# Sequence changes in a minibinder for an Mfa1/Mfa2 anchor protein

The starting design was a 63-residue minibinder directed at a Rikenellaceae sequence, possibly a single domain, of the fimbrillin-A associated anchor proteins Mfa1 and Mfa2.

Target sequence: MSAGVSTLDDLKVVLDNGTSHDTGDPLFHHYGHFHVQRGDPVVIPVLLDKCYYRIDLTVSGAEAAEDFTVTFQGASSGIDYAGETLAESVLYRPPLKKTEEGIHTGTLCLPRFGDDSSVTMILASGARKLAEIPLSEYLRNGDVPIDLTAKDVIIPIEVHVRTAAVTVTVNEWAEGALQIPIVGH

Starting binder: DDEVDLEFRILARGAEEVEVAVPGADDRDVDVDVEPADDDAEWPAVRVTLPDGRLTLRLPRRR

Co-folded model of the target and the binder:
């Protein structure tokens, strides 16, 4: 008995092409072994591993007239059949919802960071860039209370915009929060 | 020895659990069907590697 085989190009999951995306796909991967007896039909339930981080964003300090955006630069466009991130990067820019107090919230999936990836979070107000946050470098710091190797990774990020600086707090770890001067004053 | 070791690689979108059906095999050919655990899942590819290095691939139908 044989089955039809497509080309190896069909063994990938890639986002639709474009210069930016609202989110990565919720991708799952499994690698494993199973021993079966010949001639015995079997059905195997397989739990797949998440190949992405969920990022929960909060941006505060906004006034009613300002619209903040957050863009992630340098994150992979997807994963291959082996579960490895692709070398091509794309921009991710999640839509943010604004409350009556001007707090912006949003979520997205980002593919896991490859060893050589450098992922930057860019905060802007309209056309004006306020700050660049070296997110992947910061998260790989052993002091940050986030285990990027865990099976289910959720990264709450709080951004507080002040007069001359932006405070970035990951997972409520205020003692290690980043303080980034606002570009240009 | 009537056992076969199947090496599974499964890549899916939007589904964290799938069911792999192995309807039976002879020494040279293994046909493996993979179905999502629920109807809402999508997946693009499954790879199964046989002990002799052969590859059987099945892709889901597009929705």
């Amino acid at each position: 008995m044989s089955a039809g085989v497509s080309t190896l190009d069909d063994l990938k999951v890639v986002l639709d092409n474009g210069t930016s995306h609202d989110t990565g796909d919720p991708l799952f991967h499994h690698y494993g072994h199973f021993h079966v007896q010949r001639g015995d039909p079997v059905v195997i339930p397989v739990l797949l591993d998440k190949c992405y981080y969920r990022i929960d964003l909060t941006v505060s300090g906004a006034e009613a007239a300002e619209d903040f955006t957050v863009t992630f630069q340098g994150a992979s466009s997807g994963i291959d059949y082996a579960g490895e991130t692709l070398a091509e990067s794309v921009l991710y820019r999640p839509p943010l919802k604004k409350t009556e107090e001007g707090i912006h919230t949003g979520t997205l999936c980002l593919p896991r960071f490859g060893d050589d990836s450098s992922v930057t979070m860019i905060l802007a107000s309209g056309a004006r860039k306020l700050a660049e946050i070296p997110l992947s470098e910061y998260l790989r710091n052993g002091d940050v209370p986030i285990d990027l190797t865990a099976k289910d990774v959720i990264i709450p990020i709080e951004v507080h915009v002040r007069t001359a600086a932006v405070t970035v707090t990951v997972n409520e770890w205020a003692e290690g929060a980043l303080q980034i001067p606002i570009v240009g004053h | 020895d009537d056992e076969v070791d199947l090496e599974f690689r499964i890549l899916a979108r939007g589904a964290e659990e799938v069911e792999v059906a192995v309807p039976g095999a002879d020494d040279r050919d293994v046909d493996v069907d993979v179905e999502p655990a629920d109807d809402d899942a999508e997946w693009p590819a499954v790879r199964v590697t046989l002990p002799d290095g052969r590859l059987t691939l099945r892709l889901p139908r597009r929705r």

The binder's first strand lay along the target strand from Phe28 to Val36, joined by backbone hydrogen bonds, while its second paired with target Val42 to Leu48. All structures and binding effects described here came from computational prediction, not from experiment. Each round changed the parent sequence, the best binder up to that point.

1. Serine was put in place of Asp2, whose backbone bonded to target Arg38, and glutamine in place of Leu11, which rested on target Lys12, Val13 and Ile79. Predicted affinity decreased, and the parent was kept. No reliable pose emerged, although losing a nonpolar contact at position 11 was a plausible cause.

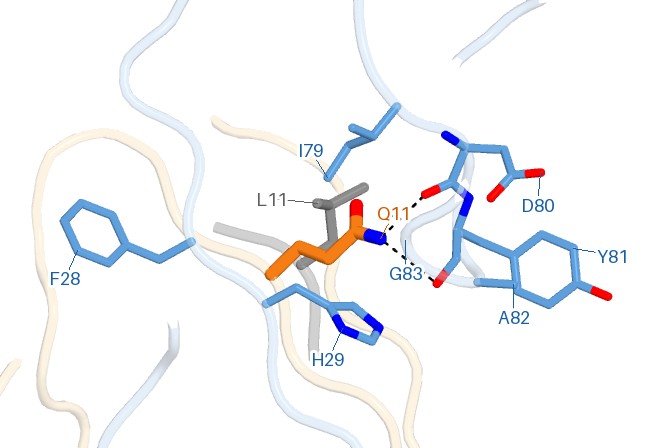
Glutamine (orange) in place of Leu11 (gray), with target residues including His29, Ile79 and Tyr81 in blue. Each close-up shows one of several predicted models, with close polar atoms joined by dashes; the discussion ignores those that don't recur across predictions.

2. Tyrosine replaced Glu3, which grazed target His35 to Gln37, and valine replaced Glu16, which lay against target Phe28 and bonded to the Leu48 backbone. The pair was predicted to weaken binding and was dropped. The placement was too uncertain to show why.

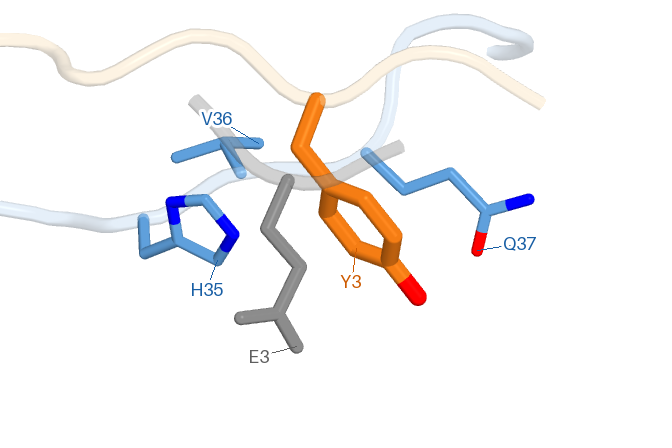
Tyrosine in place of Glu3, beside target His35, Val36 and Gln37.

3. Aspartate took the place of Glu7, which hydrogen-bonded to target Tyr31 and touched His33, and arginine that of Pro60, which had no steady contact. A large predicted gain made this the parent sequence. Asp7 bonded to both Tyr31 and His33, suggesting that the shorter acid fitted these polar rings better. Arg60 remained unengaged, but the pose shifted and the second strand lost backbone bonds to the target, so neither change could take sole credit.

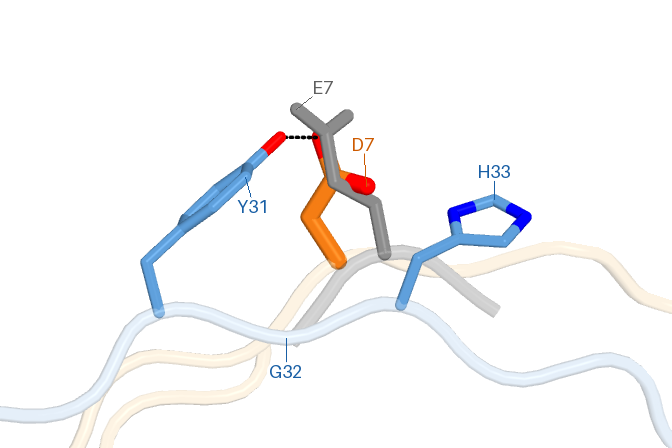
Aspartate in place of Glu7, with target Tyr31, Gly32 and His33.

4. Valine was tried in place of Ile10, which contacted target Val46 and Leu48, with serine in place of Val32, which touched target Val5. The result was a predicted loss, and neither was retained. In a shifted pose, Val10 no longer reached Val46 and Ser32 had no steady partner. Reduced nonpolar packing may have been responsible.

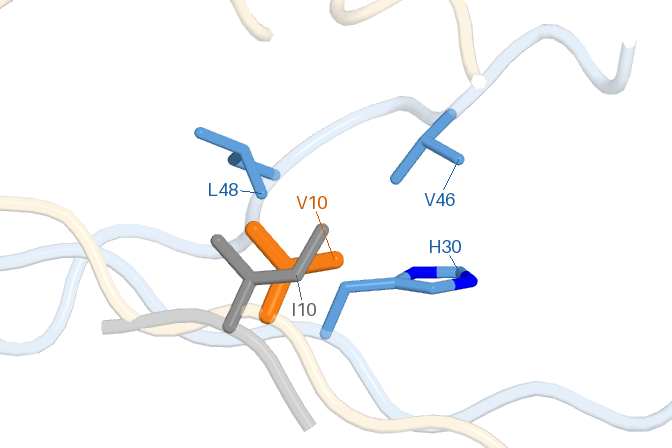
Valine in place of Ile10, near target His30, Val46 and Leu48.

5. Valine replaced Leu6, which met target His33 and Phe34, and phenylalanine replaced Leu50, which lacked a steady contact. Predicted affinity fell, leaving the parent unchanged. Val6 kept Phe34 but lost the backbone's bond to His33, and Phe50 found no partner. Binder Phe8 and Val22 also lost contacts, hinting at disturbed packing nearby.

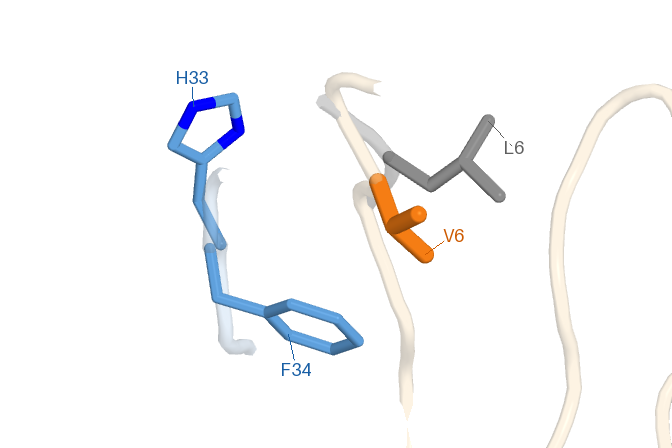
Valine in place of Leu6, beside target His33 and Phe34.

6. Valine was introduced in place of Phe8, which spread over target His30, Gly32 to Phe34, Ile44 and Val46, and glutamine in place of the unengaged Arg54. These changes were predicted to strengthen binding and were carried forward. Val8 kept its backbone bond to target Gly32 but packed only against Phe34. The pose moved, with Gln54 touching target Pro41 and pairing with the Val42 backbone. Removing the bulky ring may have made room for the binder's fifth strand along this edge.

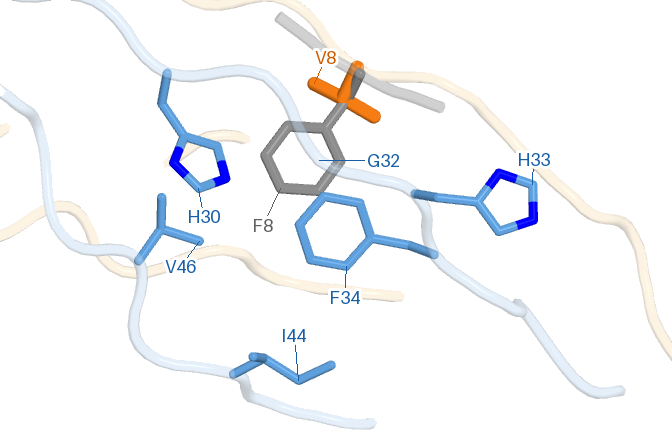
Valine in place of Phe8, among target His30, Phe34, Ile44 and Val46.

7. Valine replaced Glu19, which brushed target Ser2, and glutamine replaced Val20, whose backbone bonded to that serine. A predicted loss followed, and the parent stood. Val19 now touched target Val13, and Gln20 touched target Leu11. These new contacts apparently did not offset the lost backbone bond or the added polarity at position 20.

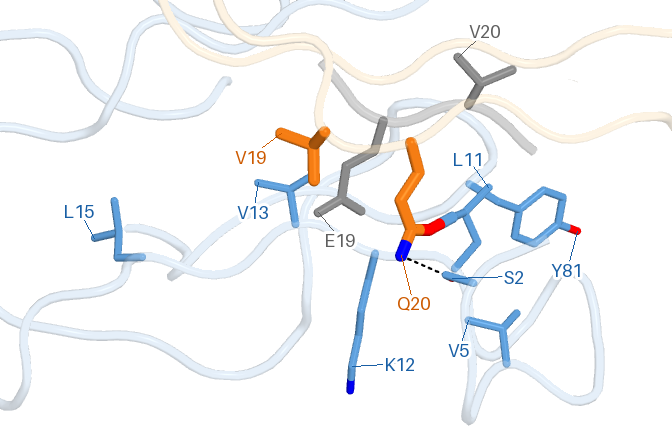
Valine and glutamine in place of Glu19 and Val20, near target Ser2, Leu11 and Val13.

8. Serine went in place of Asp52, which formed a salt bridge with target Arg38, and methionine in place of Arg58, which lay on target Val43 and bonded to the Ile44 and Val46 backbone. Predicted affinity decreased sharply, and both were discarded. Neither new residue held a steady contact, and Gln54 left target Pro41, suggesting that the fifth strand had loosened.

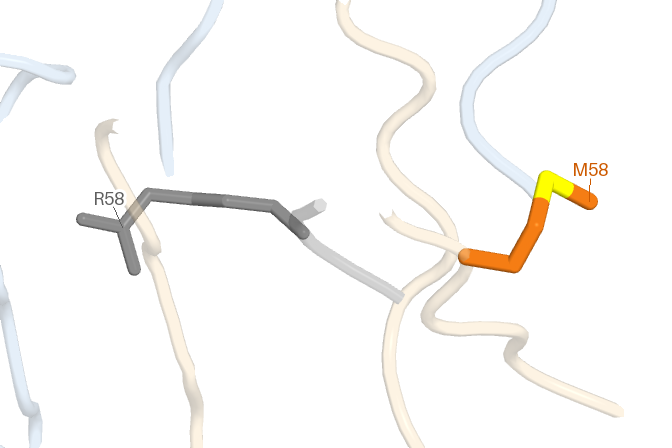
Methionine in place of Arg58, with the earlier binder overlaid on the variant's pose and no target residue close enough to draw.

9. Glutamine replaced Glu19, at the fringe of target Ser2, and alanine replaced Leu55, which nestled among target Phe34, Val36, Val42 and Ile44. The variant was predicted to weaken binding greatly and was set aside. No dependable pose was obtained, but a methyl group would be expected to leave that hydrophobic patch poorly filled.

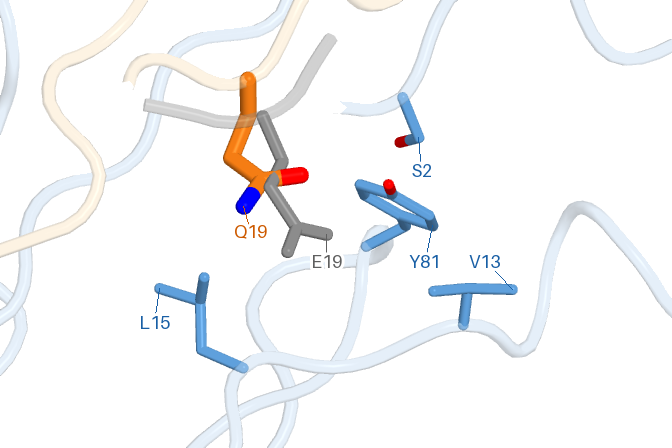
Glutamine in place of Glu19, overlaid on the parent's pose near target Ser2, Val13, Leu15 and Tyr81.

10. Lysine was put in place of Arg9, which lay against target Tyr31 and Tyr81, and alanine in place of Leu11, then touching target His29 and Ile79 to Tyr81. The predicted loss was large, so the parent remained. The complex could not be placed with confidence. Since lysine preserved the charge, lost leucine packing seemed the likelier cause, consistent with round 1.

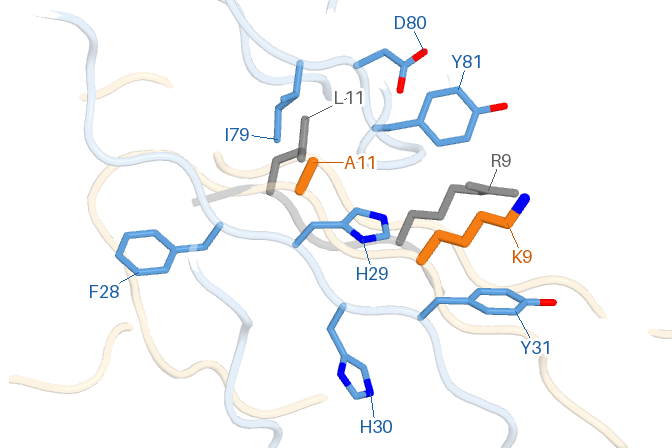
Lysine and alanine in place of Arg9 and Leu11, with target His29, Tyr31, Ile79 and Tyr81.

11. Proline replaced Arg9, the partner of target Tyr31 and Tyr81, and alanine replaced Arg13, which touched target Leu15 and Leu27 and formed a salt bridge with Asp25. Predicted affinity was essentially unchanged, and the parent was retained. Pro9 rested on target Leu11 and Tyr31, while Ala13 only skimmed the surface. Neither arginine therefore appeared indispensable.

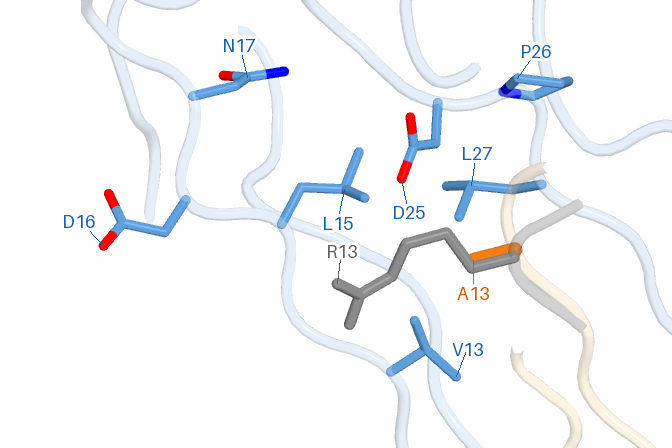
Alanine in place of Arg13, near target Leu15, Asp25 and Leu27.

12. Leucine took the place of Thr56, and glutamate that of Arg58. Both original residues touched target Val43, and their backbones paired along Val42 to Val46. This brought a large predicted loss and was not pursued. The pose shifted, leaving Leu56 without steady contact and Glu58 on target Leu11, while binder Glu16 regained its starting contacts. As in round 8, replacing Arg58 accompanied a loss of fifth-strand pairing, though neither round isolated it.

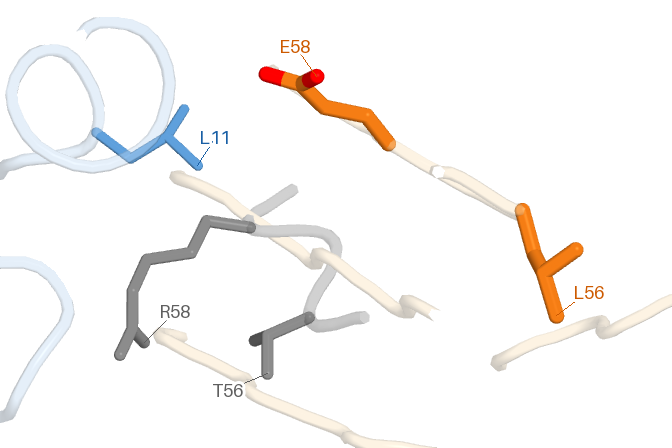
Leucine and glutamate in place of Thr56 and Arg58, with the earlier binder overlaid on the variant's pose near target Leu11.

13. Phenylalanine replaced Pro44, which had no steady contact, and alanine replaced Leu59, which packed against target Val46 and Leu48. Predicted affinity increased, giving a new parent sequence. Phe44 took up contact with target Leu48 as binder Trp43 released it, Ala59 scarcely reached the target, and Arg60 gained target Leu47. The smaller residue may have left room for the ring to cover Leu48.

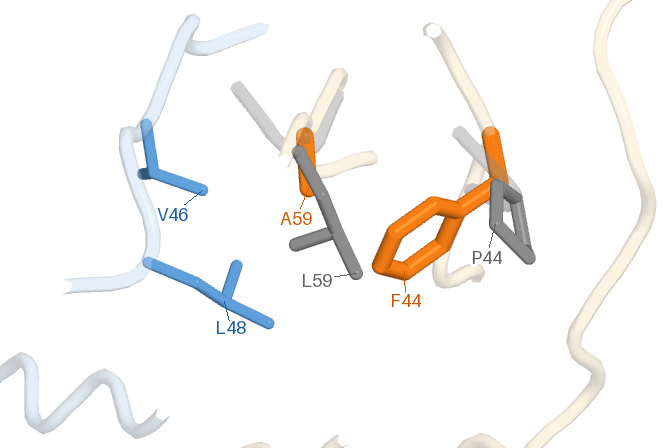
Phenylalanine and alanine in place of Pro44 and Leu59, beside target Val46 and Leu48.

14. Glutamate was tried in place of Arg9, still against target Tyr31 and Tyr81, with isoleucine in place of Thr56, which paired with target Val42 and Ile44. The changes were predicted to weaken binding markedly and were rejected. Glu9 kept both tyrosines, but the pose shifted, Ile56 disengaged and Phe44 left target Leu48. The contacts did not reveal which change drove this.

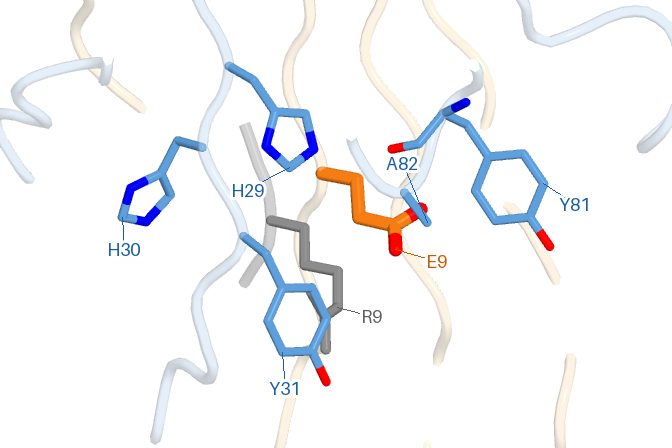
Glutamate in place of Arg9, near target His29, Tyr31 and Tyr81.

15. Threonine replaced Glu3, which touched target Gln37, and isoleucine again replaced Thr56, over target Val43. Predicted affinity held about level, and the parent stayed. Thr3 kept its contact, while Ile56 preserved the backbone pairing and also touched target Pro41. This tolerance pointed to Glu9 as the main liability in round 14, perhaps through its negative charge, since uncharged proline had been tolerated there.

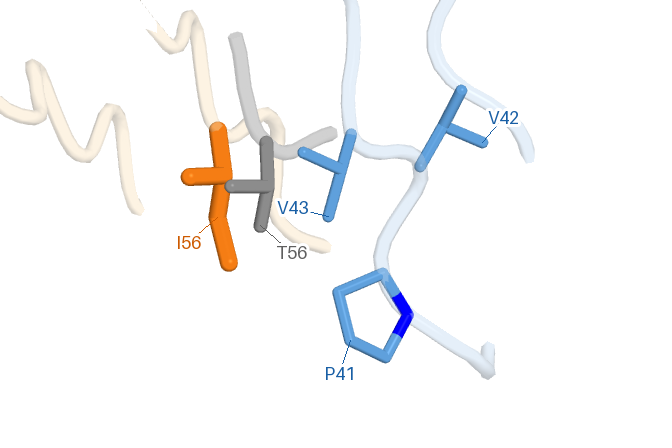
Isoleucine in place of Thr56, with target Pro41, Val42 and Val43.

The best design came from round 13 and carried Asp7, Val8, Phe44, Gln54, Ala59 and Arg60. Its interface was confidently modelled, and its predicted affinity was far above that of the start.

Final binder: DDEVDLDVRILARGAEEVEVAVPGADDRDVDVDVEPADDDAEWFAVRVTLPDGQLTLRARRRR

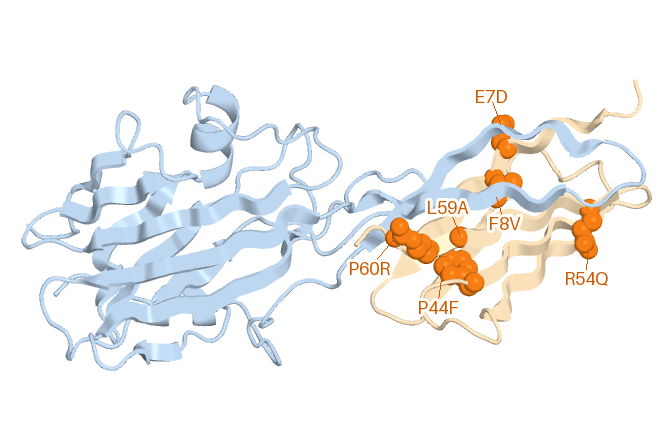
The final complex, with the target pale blue, the binder pale orange and side chains differing from the start as orange spheres.

Overall, the predictions favored backbone pairing on both target edges: binder residues 2 to 14 along target Arg38 to Pro26, and 56 to 62 along target Val42 to Leu48. Between them, they favored hydrophobic binder side chains, with Leu6, a compact Val8, Leu55 and Leu57 around target Phe34 and Val36, and Ile10 and Phe44 on target Leu48, with a small residue at 59. They also favored a short acid at binder position 7 for target Tyr31 and His33, leucine at 11 for target Ile79 and Tyr81, Asp52 opposite target Arg38, and arginine at 58. Binder positions 3, 13 and 56 allowed some variation. Although changes were always tested in pairs, the predictions argued against an acid at 9, a small or polar residue at 11, truncating Leu55, and anything that unseated the fifth strand.